# A Three-Helix Minibinder on a DUF3841 Domain

## The target and its site

The target was a DUF3841 domain-containing protein from *Acetoanaerobium*; the label DUF marks a domain of unknown function.

Target sequence: MKDTVTLWTRQDKRILEVLESKGRFIMDSAHIEEKQMDIAQYYLKLYNWFSDRASSHVERPSDVKYPIWCSISEEYMLRKTEDTVVLKLEVPRKNVIYFNGGRWDMVLNHMYIPRDEEDDRAFKLELKNRGINNSFTLVDGPNANFYPDLKRKIIASWDRVFEIEDWNDIFTLQANIWEIPSKWILEIEK

The site combined greasy and aromatic residues (Y43, Y47, W69, M111, F136) with scattered charges, among them D12, D105 and D140, which are acidic, and K35 and K124, which are basic. A loop from N133 to T137 bordered one side.

The starting design was a minibinder of 66 residues.

Starting design: DREELFEELFEIKQEFLNSDSFEEAIKALSKAYRKVIDYAIANGFDDDEYKELFFRVFEEFFRGFF

Predicted starting complex, target first:
Amino acid sequence: MKDTVTLWTRQDKRILEVLESKGRFIMDSAHIEEKQMDIAQYYLKLYNWFSDRASSHVERPSDVKYPIWCSISEEYMLRKTEDTVVLKLEVPRKNVIYFNGGRWDMVLNHMYIPRDEEDDRAFKLELKNRGINNSFTLVDGPNANFYPDLKRKIIASWDRVFEIEDWNDIFTLQANIWEIPSKWILEIEK
Amino acid sequence: DREELFEELFEIKQEFLNSDSFEEAIKALSKAYRKVIDYAIANGFDDDEYKELFFRVFEEFFRGFF
């Protein structure tokens, strides 16, 4: 078995010019930082959080801030548009940031990620015992300053995004990479 | 109220599908999540109600983008 995996990613057509001239593509981070005040800042903080935690799993190049989102299956990501291309990549396994997409959605919604059903019930019971009707407001909502212990517990649970329990679950398993060197490209669909 | 939410989400889905950059995609996704959360807060949802709404939105509008 080769130590590589196949990934697919849809990118702006202009990526081809970058790949030809520089031999490498990375996500443009400078533009995102400039616009932080013009969008919902707390969601951008969550993407910053993801990137920082992902760097402990796969070393992030010094000139990269955000990863490139890829699909492990062509069937689940690809909607080509007139202004985009789809790249089929062969990527060394050590360079792939694997994560659970459903758990990432929980992070985006400020939800607690339980370890299992028993932990989920225990968390719900803790909320009930404290008279708390909803937990999604505890991190950055109306109740964010009232329950700092629960806020820390919720945020601490988010590292479970990187815990993969079923490597065959292609509906939840997602993959990110920090960069696309030209040598990783197998096919380009226009 | 709920119909208005879903109409807004449909428009945001079109922004997401037509996004040409990571930043545009994140902006569209962030808008959708913010509207779902704000709706849930305004209507006093508990966690089970919020999870059900979130799942419905994910299945109807964003499935296939991960």

Its helix 2 and helix 3 lay on the target, joined by a short loop around positions 44 to 46. F22 on helix 2 sat among the target's M27, I32, Y47, Y66 and W69, while Y50 on helix 3 met N109, M111 and F136. Every structure and every outcome below was computed by a predictive model, and none has been tested in the laboratory.

## Helix 2 along the target

Step 1 made two changes, E to M at position 23 and I to G at position 37. The pair was predicted to weaken binding, and the starting design stayed the current lead. E23 had rested on the target's I32 and I37 on its F136. The variant gave no reliable pose, so its new contacts could not be read. Glycine has no side chain to cover F136, which may have contributed, but the two changes were not separated.

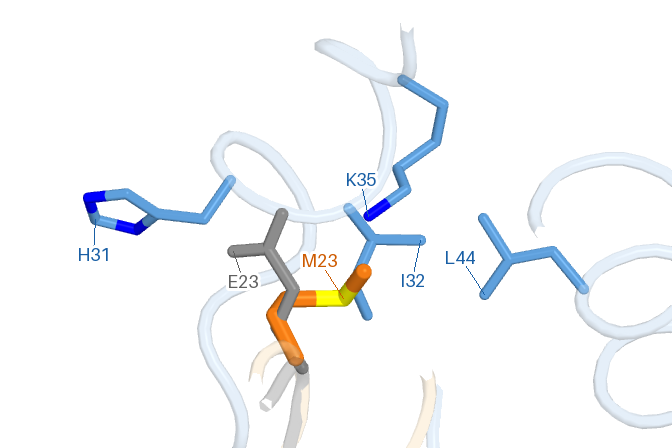
Close-up of E to M at position 23, old side chain gray and new one orange, with the target's H31, I32, K35 and L44 in blue. Dashes in these pictures mark polar contacts in a single prediction; the text counts only contacts that most of the models share.

Step 2 paired N to Q at position 18 with I to L at position 41. It ranked lower than the current lead, which was kept. N18, at the end of helix 1, had no steady contact with the target, whereas I41 packed against the target's T137 and P142. Isoleucine and leucine are equally greasy and alike in size, so the old contacts do not explain the loss, and no trustworthy pose was obtained for the variant.

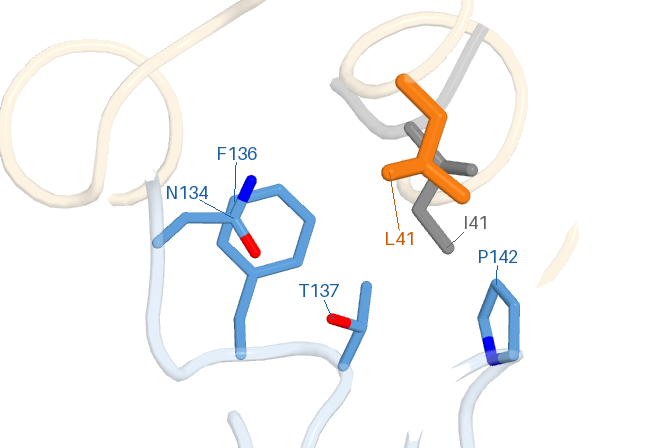
Close-up of I to L at position 41, with the target's N134, F136, T137 and P142.

Step 3 was a single change, L to M at position 29. The predicted effect was negative, and the lead did not change. L29 had only grazed the target's Y47, and the variant again lacked a dependable pose. With so little contact to lose, the cause remains unclear.

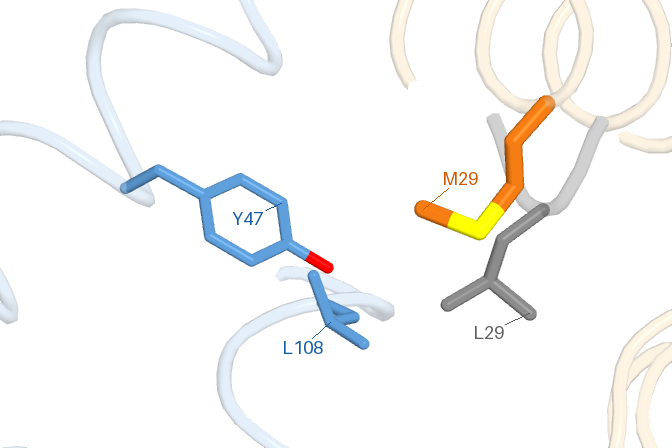
Close-up of L to M at position 29, with the target's Y47 and L108.

Step 4 changed F to Y at position 22. This variant was predicted to bind more weakly than the current lead, which was retained. F22 was buried among the target's M27, I32, Y47, Y66 and W69. Tyrosine keeps the ring but adds a polar hydroxyl, probably unwelcome in such greasy surroundings. The model settled on no firm pose that could confirm this.

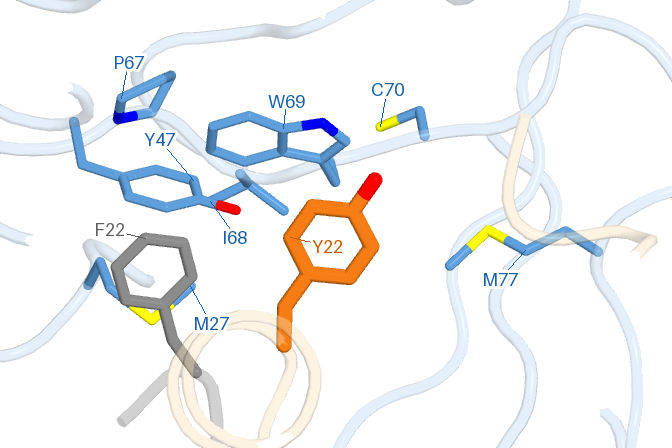
Close-up of F to Y at position 22, the variant laid onto the earlier design's pose, with the target's M27, Y47, P67, I68, W69, C70 and M77.

## The connecting loop and the N133–F136 segment

Step 5 combined G to N at position 44 with F to R at position 54. It ranked level with the current lead, so neither change was carried forward. N44 hydrogen-bonded to the target's N133 through both its backbone and its side chain, where G44 had made only slight contact. On helix 3, F54 had packed against D105 and N109; R54 formed a salt bridge with D105 and a hydrogen bond to N109. The new polar contacts may simply have offset the lost aromatic packing.

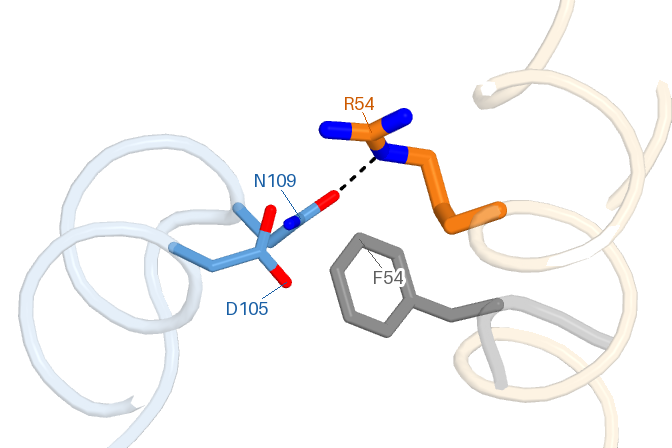
Close-up of F to R at position 54, with the target's D105 and N109.

Step 6 changed D to F at position 46 and D to S at position 47. The pair was predicted to weaken binding, leaving the lead in place. D46 had lightly touched the target's N133, N134 and F136. D47 did more, packing against N134 and S135 and hydrogen-bonding to both the side chain and the backbone of S135. Serine is shorter and uncharged, so it may have reached S135 less well, but no clear pose emerged and the two effects cannot be divided.

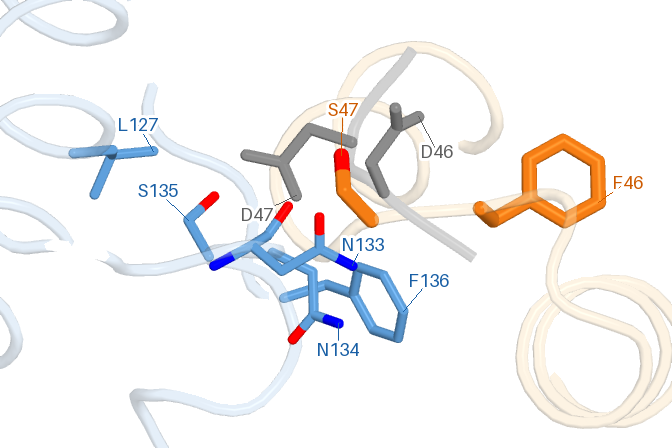
Close-up of D to F at position 46 and D to S at position 47, the variant laid onto the earlier design's pose, with the target's L127, N133, N134, S135 and F136.

Step 7 placed P at position 44 instead of G. It ranked lower, and the lead stood. G44 made little contact with the target's N133, so lost contact is an unlikely cause. Proline's rigid ring restricts the backbone, and the loop may not have tolerated that; the variant's pose was too uncertain to tell.

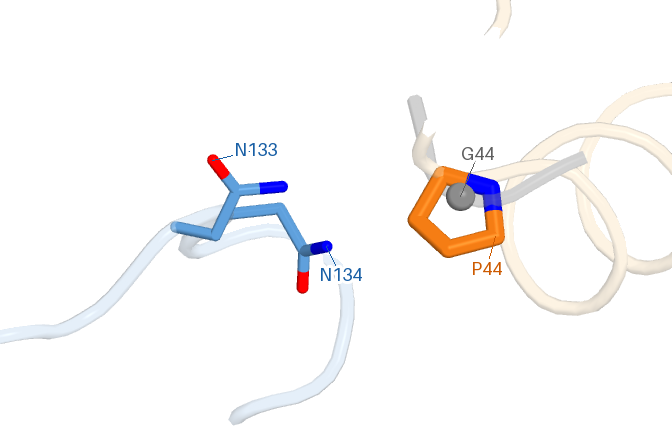
Close-up of G to P at position 44, the variant laid onto the earlier design's pose, with the target's N133 and N134.

## The W69 and K35–Y43 surfaces

Step 8 changed I to Q at position 26 and K to F at position 27. Together they were predicted to strengthen binding by a large margin, and both were carried into a new current lead. I26 had packed against the target's Y47; Q26 lay against W69 and hydrogen-bonded to W104. K27 had touched only I39, whereas F27 covered I32, K35, Q36 and Y43. The larger aromatic surface at position 27 is a plausible part of the gain. However, the whole pose shifted, bringing new contacts from S19 to R10 and from E23 to M27 and W69, so the credit cannot be assigned to either change.

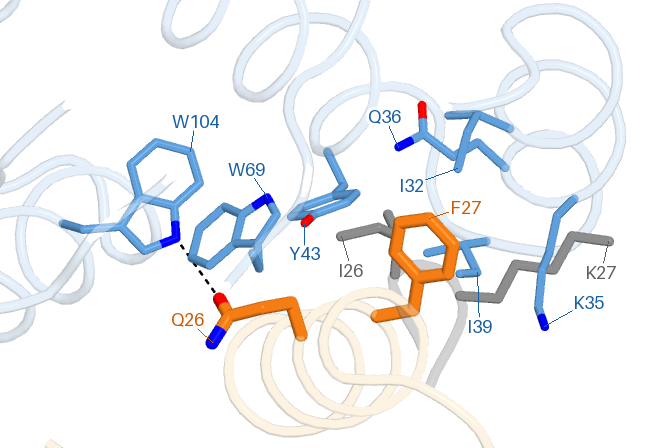
Close-up of I to Q at position 26 and K to F at position 27, with the target's I32, K35, Q36, I39, Y43, W69 and W104.

## Helix 3 against N109, M111 and F136

Step 9 changed Y to E at position 50. The variant was predicted to bind far more weakly, and the lead was unchanged. Y50 had packed against the target's N109, M111 and F136 and hydrogen-bonded to N109. Glutamate brings a negative charge and no ring to a partly greasy surface, which probably cost much of that packing, though the model gave no firm pose to show it.

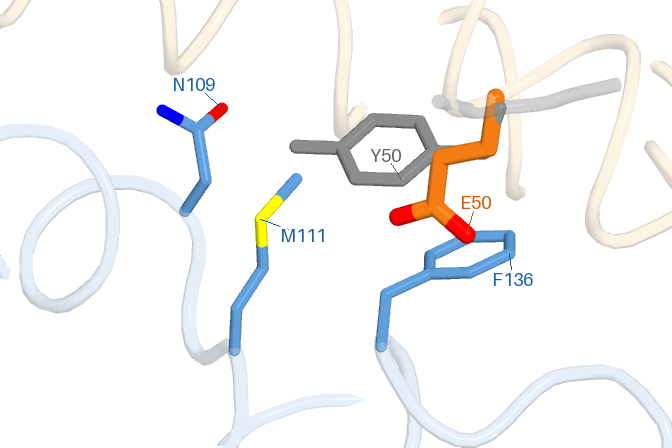
Close-up of Y to E at position 50, the variant laid onto the earlier design's pose, with the target's N109, M111 and F136.

## The D12 edge and the chain end

Step 10 joined D to K at position 20 with G to N at position 44. The predicted effect was positive, and both changes entered the lead. D20 had packed against the target's T84, near the acidic D12. K20 kept the T84 contact and added a salt bridge with D12, so opposite charges now met where like charges had been close. N44 showed no steady contact in this pose, which makes K20 the likelier contributor, though the pair was not tested apart.

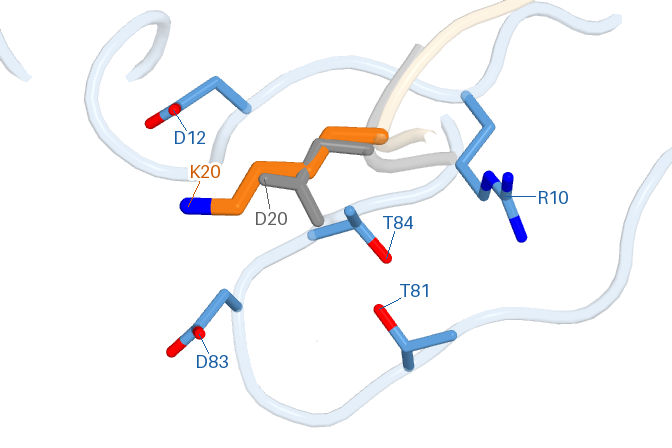
Close-up of D to K at position 20, with the target's R10, D12, T81, D83 and T84.

Step 11 changed F to Q at position 66, the binder's last residue. The variant ranked about equal to the lead and was not adopted. F66 had only skimmed the target's F171 and Q174, and Q66 held no steady contact. Little was there to lose, which fits the flat result.

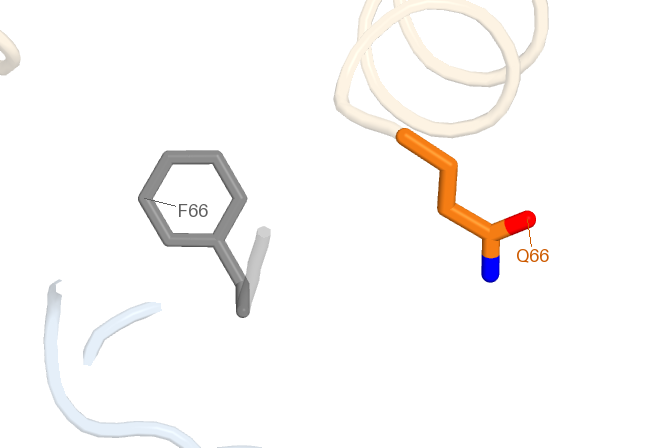
Close-up of F to Q at position 66, the old binder laid onto the new pose, with no target residue close enough to be drawn.

Step 12 changed F to L at position 22 and D to V at position 46. Predicted binding was essentially unchanged, and the lead stayed as it was. F22 had packed against the target's W69, S71 and L78; L22 still covered W69 and L78, touched C70, and gained a backbone hydrogen bond with R10. V46, like D46, lay against N133. Leucine is also greasy, which may be why position 22 accepted it.

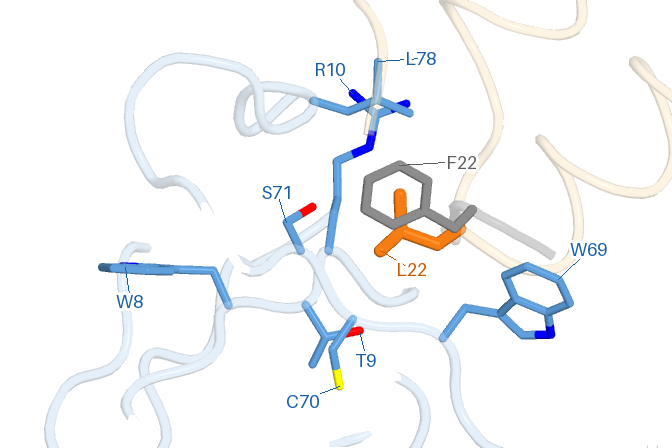
Close-up of F to L at position 22, with the target's W8, T9, R10, W69, C70, S71 and L78.

## The H110, D105 and D140 region

Step 13 changed L to I at position 29 and I to R at position 37. The result was a near tie with the lead, which was kept. Position 29 had little contact before and no steady contact after. I37 had packed against the target's N109, whereas R37 reached Y42 and H110 and hydrogen-bonded to H110 and to the backbones of F136 and D140. Meanwhile, the binder's R34 lost its salt bridge with D140, which may have cancelled the gain.

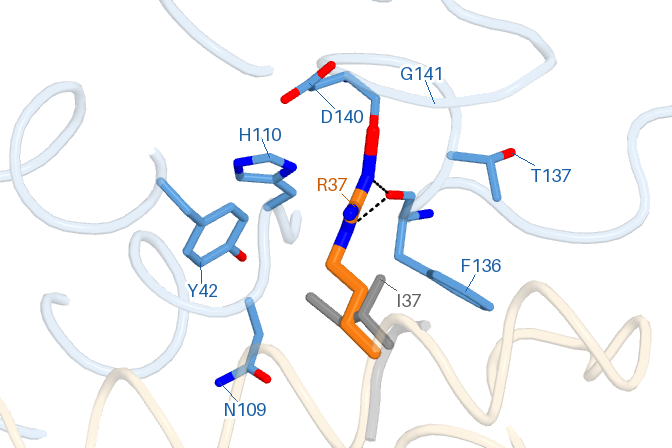
Close-up of I to R at position 37, with the target's Y42, N109, H110, F136, T137, D140 and G141.

Step 14 changed F to K at position 58. This single change was predicted to bind more tightly than the lead and was carried forward. F58, on helix 3, had made no steady contact; K58 packed against the target's D105 and formed a salt bridge with it. The pairing of opposite charges is the likely reason.

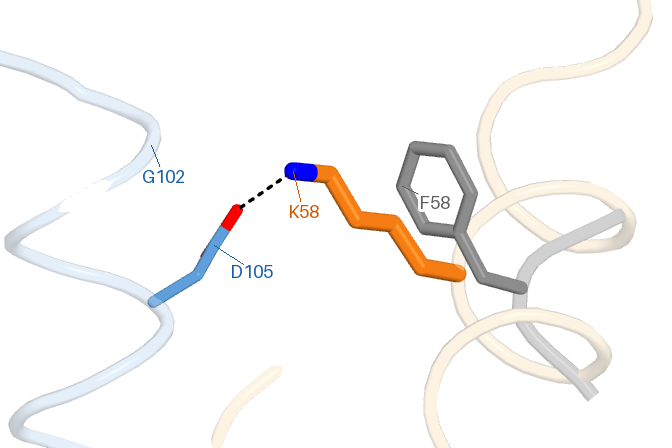
Close-up of F to K at position 58, with the target's G102 and D105.

Step 15 changed I to M at position 37 and Y to F at position 50. The pair ranked higher and became the current lead. I37 had packed against the target's F136; M37 covered N109 and H110 as well. F50 gave up the hydrogen bonds to N109 but kept its packing against N109, M111 and F136. Methionine's longer greasy chain may have helped, as may a new salt bridge between the binder's D48 and K124, but the contributions were not isolated.

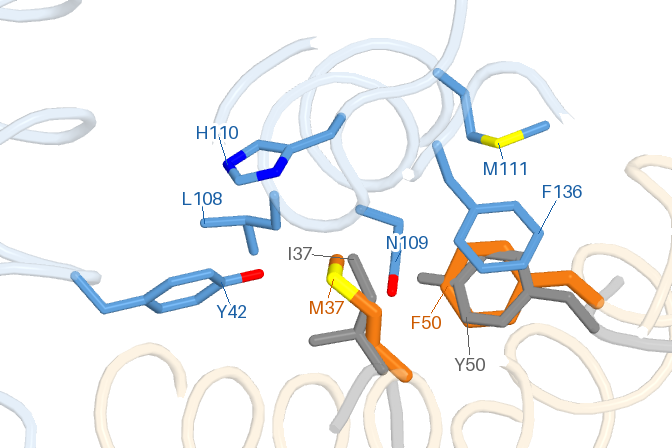
Close-up of I to M at position 37 and Y to F at position 50, with the target's Y42, L108, N109, H110, M111 and F136.

Step 16 changed Y to H at position 33. It was predicted to weaken binding, and the lead was not replaced. Y33 had hydrogen-bonded to the target's D105 and packed against D105, L108 and N109. H33 kept the bond to D105 and added one to N109, but no longer packed against N109. Elsewhere, K20 lost its salt bridge with D12 and Q26 its hydrogen bond to W104. Histidine's smaller ring may have supported the helix less well.

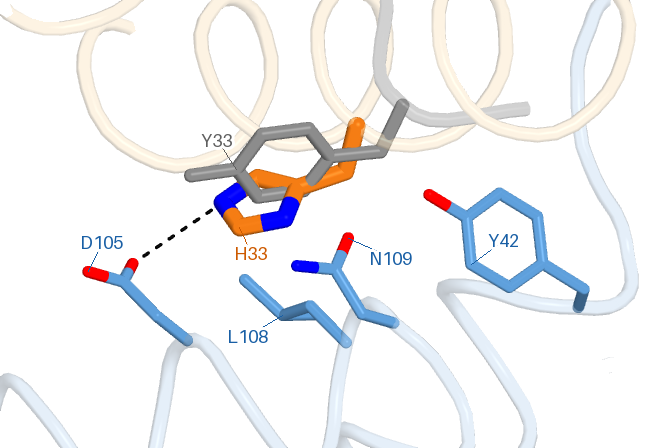
Close-up of Y to H at position 33, with the target's Y42, D105, L108 and N109.

## The complete interface

The overall best was the lead formed in step 15, predicted to bind far more tightly than the starting design.

Final design: DREELFEELFEIKQEFLNSKSFEEAQFALSKAYRKVMDYAIANNFDDDEFKELFFRVKEEFFRGFF

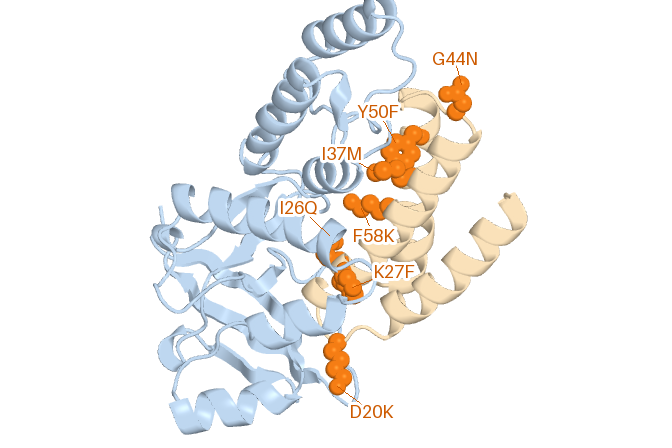
The whole final complex, target pale blue and binder pale orange, with the side chains that differ from the start as orange spheres.

## What this target wants from a binder

The predictions favor greasy side chains at the center of the site. Position 22 faces W69 and L78 and suits phenylalanine; leucine was tolerated, but tyrosine was not. Position 50 calls for an aromatic residue against N109, M111 and F136. Its hydroxyl appears dispensable, while an acid there was strongly disfavored. Position 33 favors tyrosine over histidine. At position 37, methionine was part of a favorable pair, arginine of a neutral one and glycine of a poor one, which hints that a long side chain is useful.

Around that core, the predictions favor lysine opposite acidic residues. The clearest case is position 58 facing D105, which was tested alone; position 20 facing D12 is likely but was paired with another change. Glutamine at 26 and phenylalanine at 27 are best kept together, since their large benefit was never divided.

Proline is best avoided at position 44, and D47, with its bonds to S135, is best left alone, although its replacement was tested only alongside a change at 46. Methionine at 29 was also disfavored, for reasons the contacts do not reveal. Position 66 seems to matter little.